Side-chain changes in a minibinder for GTP cyclohydrolase-2

Target, GTP cyclohydrolase-2: MSRVHNGMGRGTEERGRRRAGAAPGGTHAPVLEHSEPVTVPTDHGTFSVVGWRVPERSGAPATEHVSLSAPPPAGEEKLAPLVRLHSECLTGDVFGSWRCDCGPQLHLALERIHTHGGTVLYLRNHEGRGIGLVNKLRAYKLQDAGADTVDANTMLGLPAEARDYTAAARILTAMNLTTVRLLTNNPDKVSKLEALGITVADVLAHEVSPRTENVDYLRTKRDRMHHHLTHLAPGENS

Starting binder: MSANERLYKILFRRYRLRKAAQGGSGEDDEDEGDPEFQARDALAAELDEQAPDLDTSGLSNAELANLVMAKWYAYRREQRAQ

Predicted complex (target, then binder):
Amino acid sequence: MSRVHNGMGRGTEERGRRRAGAAPGGTHAPVLEHSEPVTVPTDHGTFSVVGWRVPERSGAPATEHVSLSAPPPAGEEKLAPLVRLHSECLTGDVFGSWRCDCGPQLHLALERIHTHGGTVLYLRNHEGRGIGLVNKLRAYKLQDAGADTVDANTMLGLPAEARDYTAAARILTAMNLTTVRLLTNNPDKVSKLEALGITVADVLAHEVSPRTENVDYLRTKRDRMHHHLTHLAPGENS
Amino acid sequence: MSANERLYKILFRRYRLRKAAQGGSGEDDEDEGDPEFQARDALAAELDEQAPDLDTSGLSNAELANLVMAKWYAYRREQRAQ
């Protein structure tokens, strides 16, 4: 009668992909919901990609985040793993905005992590420094009119900074990445992680393009493109 | 305040201002809205006024960022030794 257990075993396969084995041994804490690892080839190399769902306090919807990991080169397995915390910046990461260097910073992180091993943790609740995309764009408009970041956020009734690193620390702990080498240009990021129980064994600066600043490169490319189009326009000589 | 603490505060401020002038406000940029940051920035500005001989103009962004983190780490080691 019943025989094919794998295809029809629905009760235990509610599609809830809880991976208790991925938790770093936090026997008291709830296991953090996450996907199976997926191999994703990219322009920066092939990564093991995991999606994470982190509960939020005060009844807000859970947030979702992504880890992209690569193994260390042979002979470097004893080094604490590299970690880059990347705050989602949709306009930079996807649309190539020149208003920030977020996209270039992400690309460099993926290249460095693929080369040396480690994890890029993509934090989606950090968009707009934690205030979200719509509010970020509203703040940009006010800044175009002369407001600084604090004034723009105040005029919108928002905090100037709302990024919370609790999700990052929980994901790192779940991945058993509790002692890391951190790629950052900001000492405050080290302090924030350490306050959340992550040991930062080393800190490495993470600056885009040691030869050509990515912002400067994009400005140069834009200027060359404008110049080229001007010379192609009928009747223009400049 | 120790030399390392003074230096990292000056250098970090110079790095931030340079990045801002280049149109960069990426993921690692300072939190300008944090009151603690505003106090730190004001102190760093005062310290920088007292360091006219510190020349960072020949450093690339990467070199300056590395120097900031090196001085910050040295300061942290001093604190742990206390």

All structures and binding outcomes here are computed predictions, and none comes from an experiment.

1. Problem: What do Ser25Gln and Gln38Met do to the starting binder? Solution: The mutant is less likely to bind, by the model, and is dropped. Ser25, in the binder's loop, only grazes target Arg99, Cys100 and Asp101, while Gln38 in helix 2 has no steady partner. The mutant cannot be placed reliably on the target, so contacts do not explain the loss.

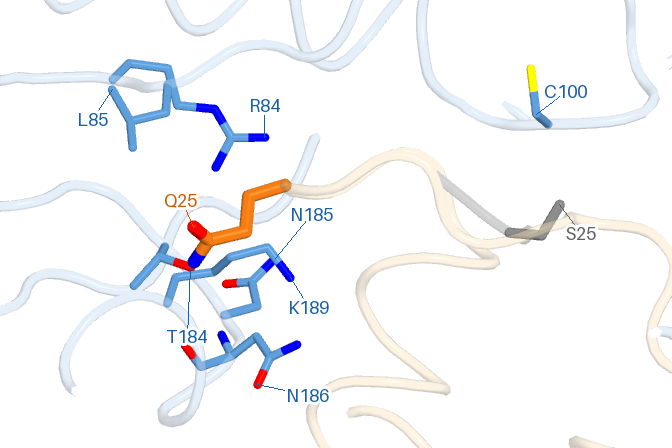
Ser25Gln overlaid on the earlier pose, with the old side chain gray, the new one orange and target residues, including Arg84, Cys100 and Asn185, blue. Each close-up shows one of several predicted models, with close polar atoms joined by dashes; the text follows the consensus of the predictions, so the two can differ.

2. Problem: How does the binder fare with Gly24Tyr in the loop and Trp72Phe in helix 3? Solution: The model finds it far more likely to bind, making it the best design so far. Tyr24 rests against target Asp101, which glycine hardly reached. Phe72 keeps tryptophan's contacts with target Pro187 and Val190 and adds Val203, so the smaller ring may fit this nonpolar patch better. The binder also shifts, its loop gaining bonds to target Arg163 and Asn186 while leaving His86 and Ser87. Neither change can be credited alone.

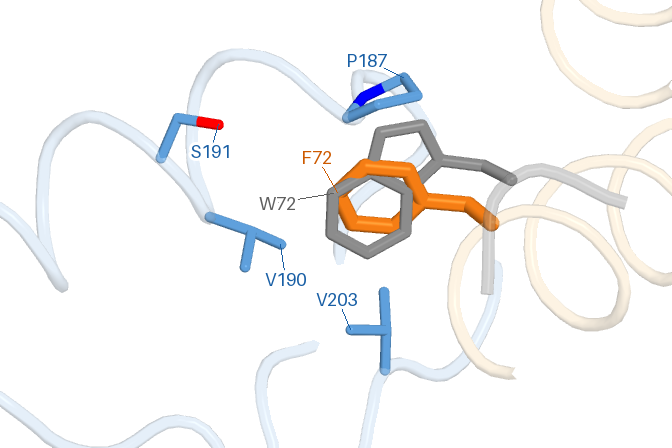
Trp72Phe beside target Pro187, Val190 and Val203.

3. Problem: What follows from Gly23Gln and Tyr73Lys? Solution: Binding becomes far less likely in the model, and neither change is kept. Loop residue Gly23 has no lasting target contact, whereas Tyr73 in helix 3 lies against target Ala201 and Asp202 and hydrogen-bonds to the Ala201 backbone. No dependable complex emerges for the mutant. Losing either glycine's flexibility or tyrosine's contacts could be responsible.

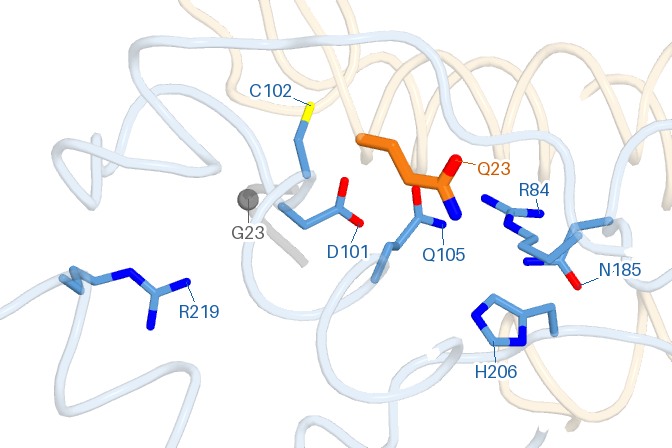
Gly23Gln overlaid on the earlier pose, near target Asp101, Gln105 and His206.

4. Problem: What is the effect of Tyr24Phe with Met69Gln? Solution: By the model, this mutant is far less likely to bind, so it is set aside. Tyr24 lies against target Asp101, and Met69 in helix 3 fits among target Asn185, Pro187, Val203 and Ala205. The mutant's placement is uncertain. A polar amide probably suits that largely nonpolar site poorly, though the lost tyrosine hydroxyl may also matter.

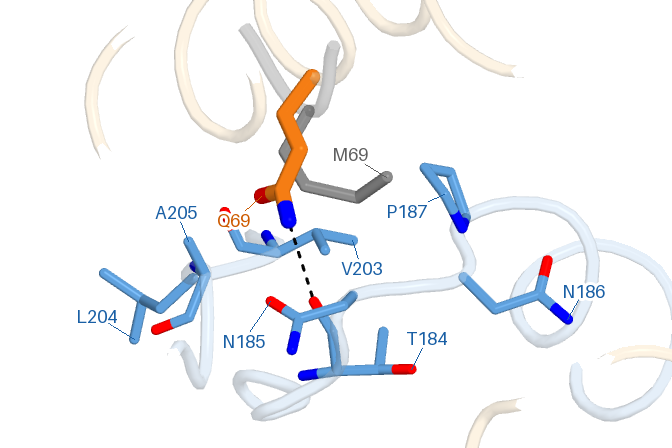
Met69Gln among target Asn185, Pro187, Val203 and Ala205.

5. Problem: What happens when the loop takes Asp28His and Glu32Ala? Solution: The mutant is predicted to be more likely to bind and becomes the best design so far. Asp28 gives up a salt bridge to target Arg84, and Glu32 one to target Arg129. His28 finds no steady partner, and Ala32 only brushes target Vall50's side of the interface. In the shifted pose, however, binder Glu27 pairs with Arg84 and hydrogen-bonds to target Thr184. Thinning out a crowded run of acids may let the remaining ones settle better.

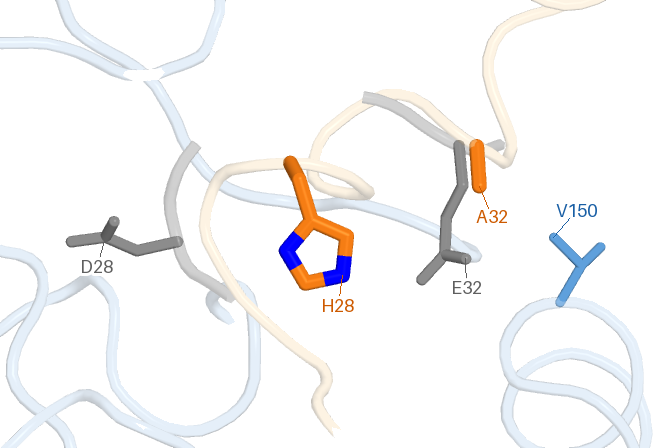
Asp28His and Glu32Ala with target Val150, the old binder overlaid on the new pose.

6. Problem: How do Glu27Tyr and Phe72Gln compare with the best design so far? Solution: They leave the binder far less likely to bind, by the model, and are discarded. Glu27 forms salt bridges with target Arg84 and Lys189, while Phe72 covers target Pro187, Val190 and Val203. The mutant has no reliable pose, plausibly because it removes both a charge from a basic site and a ring from a nonpolar one.

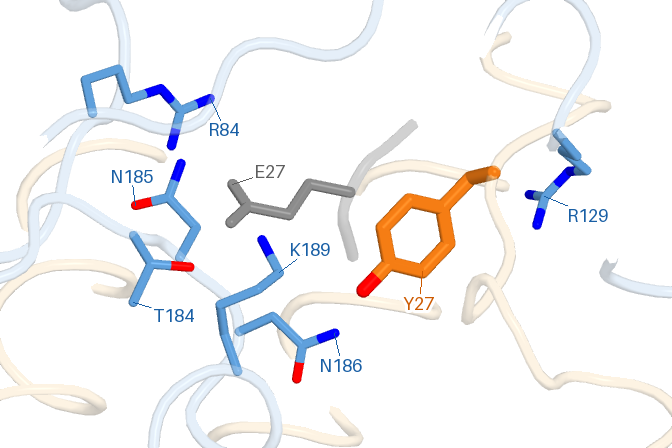
Glu27Tyr overlaid on the earlier pose, near target Arg84, Thr184 and Lys189.

7. Problem: What does Tyr73Arg do alone? Solution: The model rates the mutant more likely to bind, and it is now the best design so far. Tyrosine in helix 3 leans on target Asp202 and Val203. With a shift in pose, arginine keeps the Val203 contact and hydrogen-bonds to that residue's backbone, which may explain the gain. Positive charge alone may not suffice, since lysine here fared badly in mutant 3, although Gly23Gln clouds that comparison.

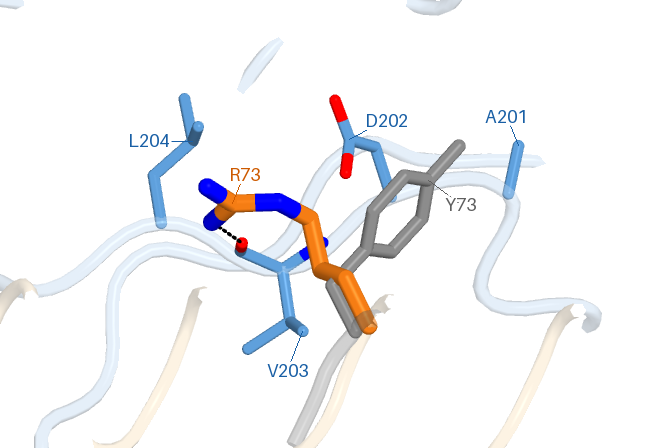
Tyr73Arg beside target Asp202 and Val203.

8. Problem: Where do Phe12His and Glu27Ser lead? Solution: The mutant is less likely to bind in the model and is not kept. In helix 1, His12 touches target Asn186 and Pro187, as phenylalanine does. Ser27 loses glutamate's salt bridges to target Arg84 and Lys189 and its hydrogen bond to Thr184. The loop rearranges, with binder His28 reaching target His86 and Ser87 and binder Glu30 leaving target Tyr165. The lost acid seems the likelier cause, though it is not tested alone.

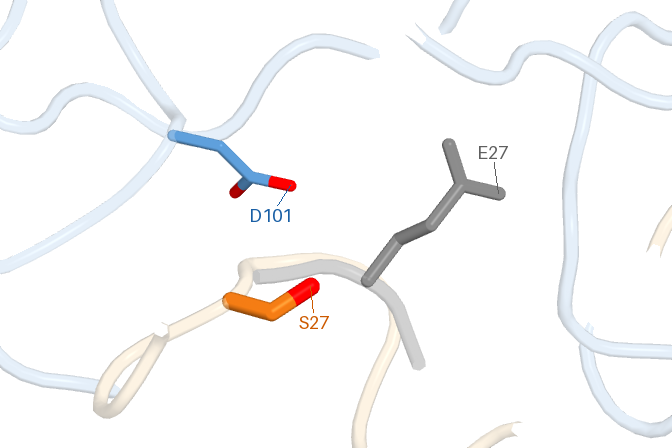
Glu27Ser with target Asp101, the old binder overlaid on the new pose.

9. Problem: What comes of Tyr15Leu in helix 1? Solution: Binding is less likely, by the model, so tyrosine stays. Tyr15 lies against target Asn185 and Glu207 and hydrogen-bonds to both. Leucine, shorter and without a hydroxyl, only skims Asn185, and the pose shifts. This polar spot appears to reward tyrosine's reach and hydrogen bonding.

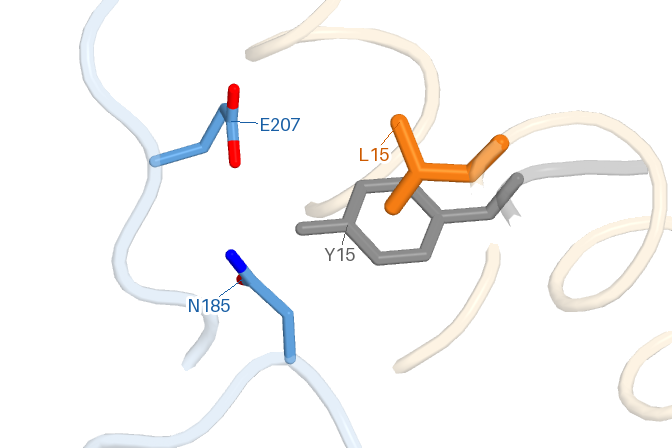
Tyr15Leu beside target Asn185 and Glu207.

10. Problem: How does the binder respond to Phe72Pro? Solution: It is far less likely to bind, according to the model, and phenylalanine is retained. The ring covers target Pro187, Val190 and Val203, whereas the mutant cannot be positioned with confidence. Proline offers less nonpolar surface and lacks the backbone hydrogen that a helix uses for bonding, so it may also distort helix 3.

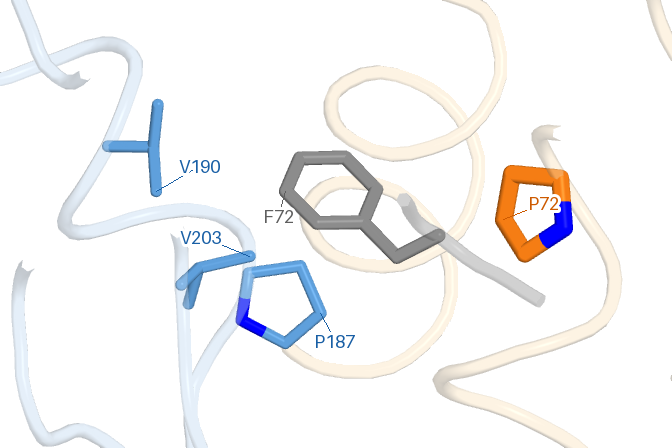
Phe72Pro overlaid on the earlier pose, against target Pro187, Val190 and Val203.

11. Problem: What about Asp29Tyr in the loop with Arg76Tyr in helix 3? Solution: The model makes this mutant less likely to bind, and it goes no further. Tyr29 keeps a backbone hydrogen bond to target Arg129 but loses aspartate's salt bridge. Tyr76 still bonds to the backbone of target Val200 and now meets Val190, but a hydrogen bond replaces the salt bridge to Glu194. Neutral contacts apparently do not repay the lost charge pairs.

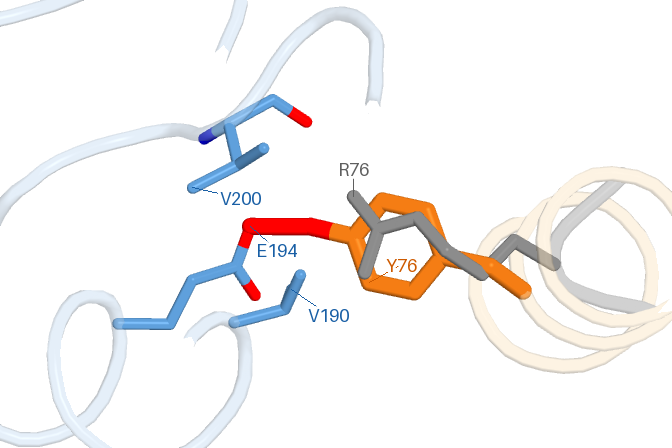
Arg76Tyr near target Val190, Glu194 and Val200.

12. Problem: What results from Lys19His with Met69Gln? Solution: The pair is far less likely to bind, by the model, and is dropped. Lys19 in helix 1 forms salt bridges with target Asp101 and Glu207, which a shorter, mostly neutral histidine would struggle to match. Met69 nestles against target residues including Pro187, Val203 and Ala205. As in mutant 4, no trustworthy pose emerges, which casts suspicion on the shared Met69Gln without isolating it.

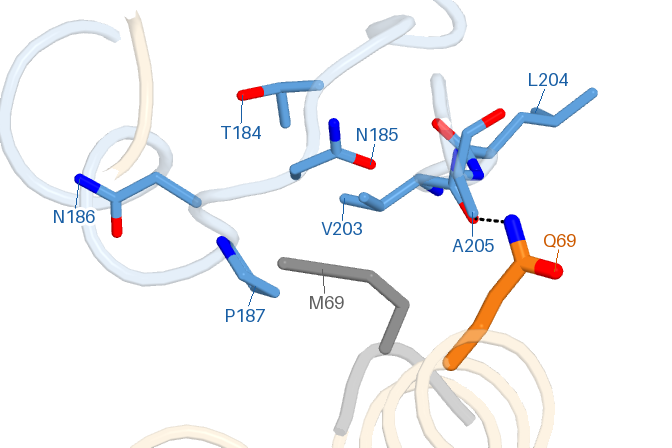
Met69Gln surrounded by target Thr184, Pro187, Val203 and Ala205.

13. Problem: How do Tyr15Leu and Arg76Asn fare together? Solution: The prediction is that binding is less likely, and the best design so far stands. Neither new side chain holds a steady contact. Tyr15's hydrogen bonds to target Asn185 and Glu207 disappear, as do Arg76's links to target Glu194 and Val200. Both replacements may be too short, but Tyr15Leu already does harm alone, so asparagine's share is unclear.

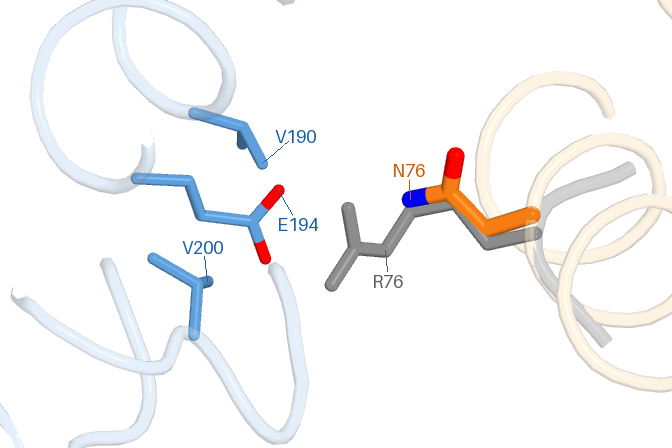
Arg76Asn with target Val190, Glu194 and Val200.

14. Problem: What does Arg40Glu do in helix 2? Solution: By the model, it makes the design less likely to bind, so arginine remains. A salt bridge to target Asp188 gives way to two negative charges close together. Their repulsion probably drives the accompanying shift, in which binder Glu27 loses bonds to target Arg84, Thr184 and Asn186.

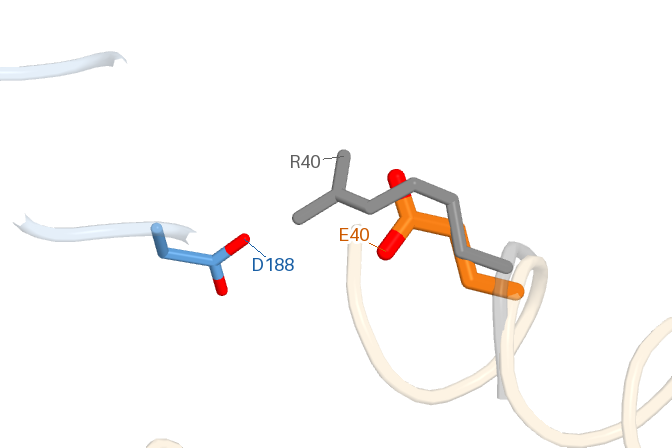
Arg40Glu beside target Asp188.

15. Problem: What is the outcome of Tyr8Trp in helix 1? Solution: The mutant is about as likely to bind as before, by the model, and tyrosine is kept. Either ring rests on target Pro187, and the larger one finds no additional partner.

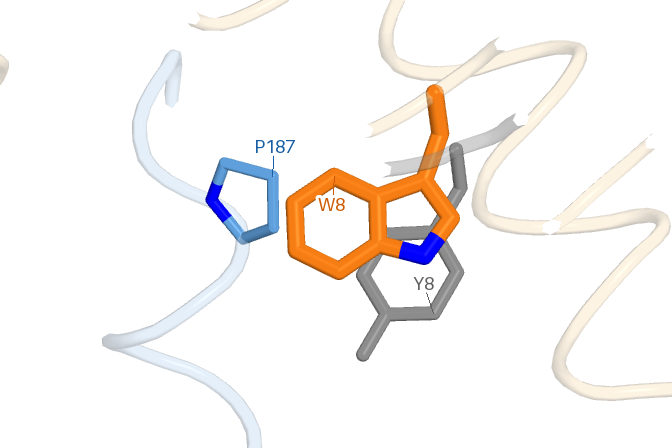
Tyr8Trp beside target Pro187.

16. Problem: What happens with Glu30Asp and Arg76Phe? Solution: The model judges the mutant less likely to bind, and neither change is adopted. In the loop, the shorter Asp30 keeps a salt bridge to target Lys189 and gains one to Arg163, but loses Tyr165 and Lys192. Phe76 lies against target Val190 and Glu194 without arginine's bonds to Glu194 and Val200, which binder Arg80 takes over. Binder Glu27 also loses its bridge to Lys189. The gains seem not to cover the losses, though neither change can be singled out.

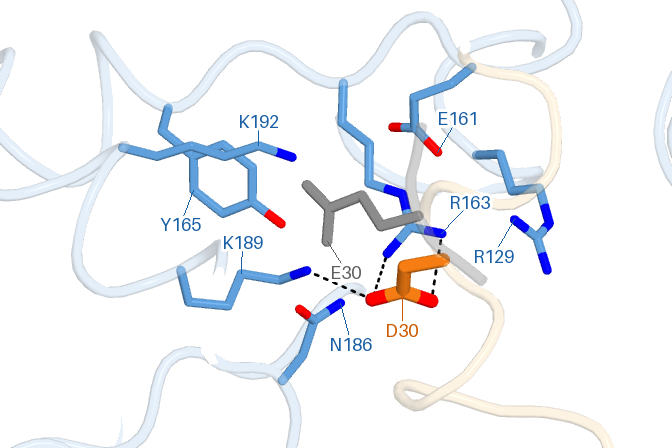
Glu30Asp among target Arg163, Tyr165, Lys189 and Lys192.

The best design overall is mutant 7, which carries Gly24Tyr, Asp28His, Glu32Ala, Trp72Phe and Tyr73Arg. By the model, it is far more likely to bind than the starting binder, and its interface is predicted with confidence.

Final sequence: MSANERLYKILFRRYRLRKAAQGYSGEHDEDAGDPEFQARDALAAELDEQAPDLDTSGLSNAELANLVMAKFRAYRREQRAQ

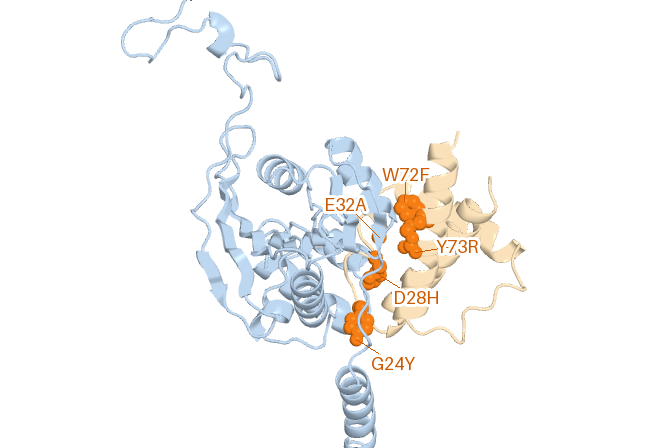
The whole final complex, with the target pale blue, the binder pale orange and the side chains that differ from the start as orange spheres.

The predictions favor a binder that covers the target's nonpolar patch of Pro187, Val190, Val203 and Ala205 with methionine at 69 and phenylalanine at 72. Aromatic rings at binder positions 8 and 12 also meet Pro187, with tyrosine and tryptophan about equal at 8. Around this core, they favor Tyr15 for hydrogen bonds to target Asn185 and Glu207, and Arg73 for the backbone of target Val203. Binder Tyr24 lies against target Cys100, Asp101 and Pro210, though its benefit is not separated from that of Phe72.

The favored charges are those with a matching partner. Binder Glu27 faces target Arg84 and Lys189, Asp29 faces Arg129, and Glu30 faces Lys189 and Lys192. Among the binder's bases, Lys19 meets target Asp101 and Glu207, Arg40 meets Asp188, and Arg76 meets Glu194. More acid is not always better, since the model prefers histidine and alanine together at 28 and 32. Many of these preferences rest on paired changes, but the predictions argue against glutamine at 69 or 72, proline at 72, leucine at 15, an acid at 40, and shortening or neutralizing the side chains that form these salt bridges.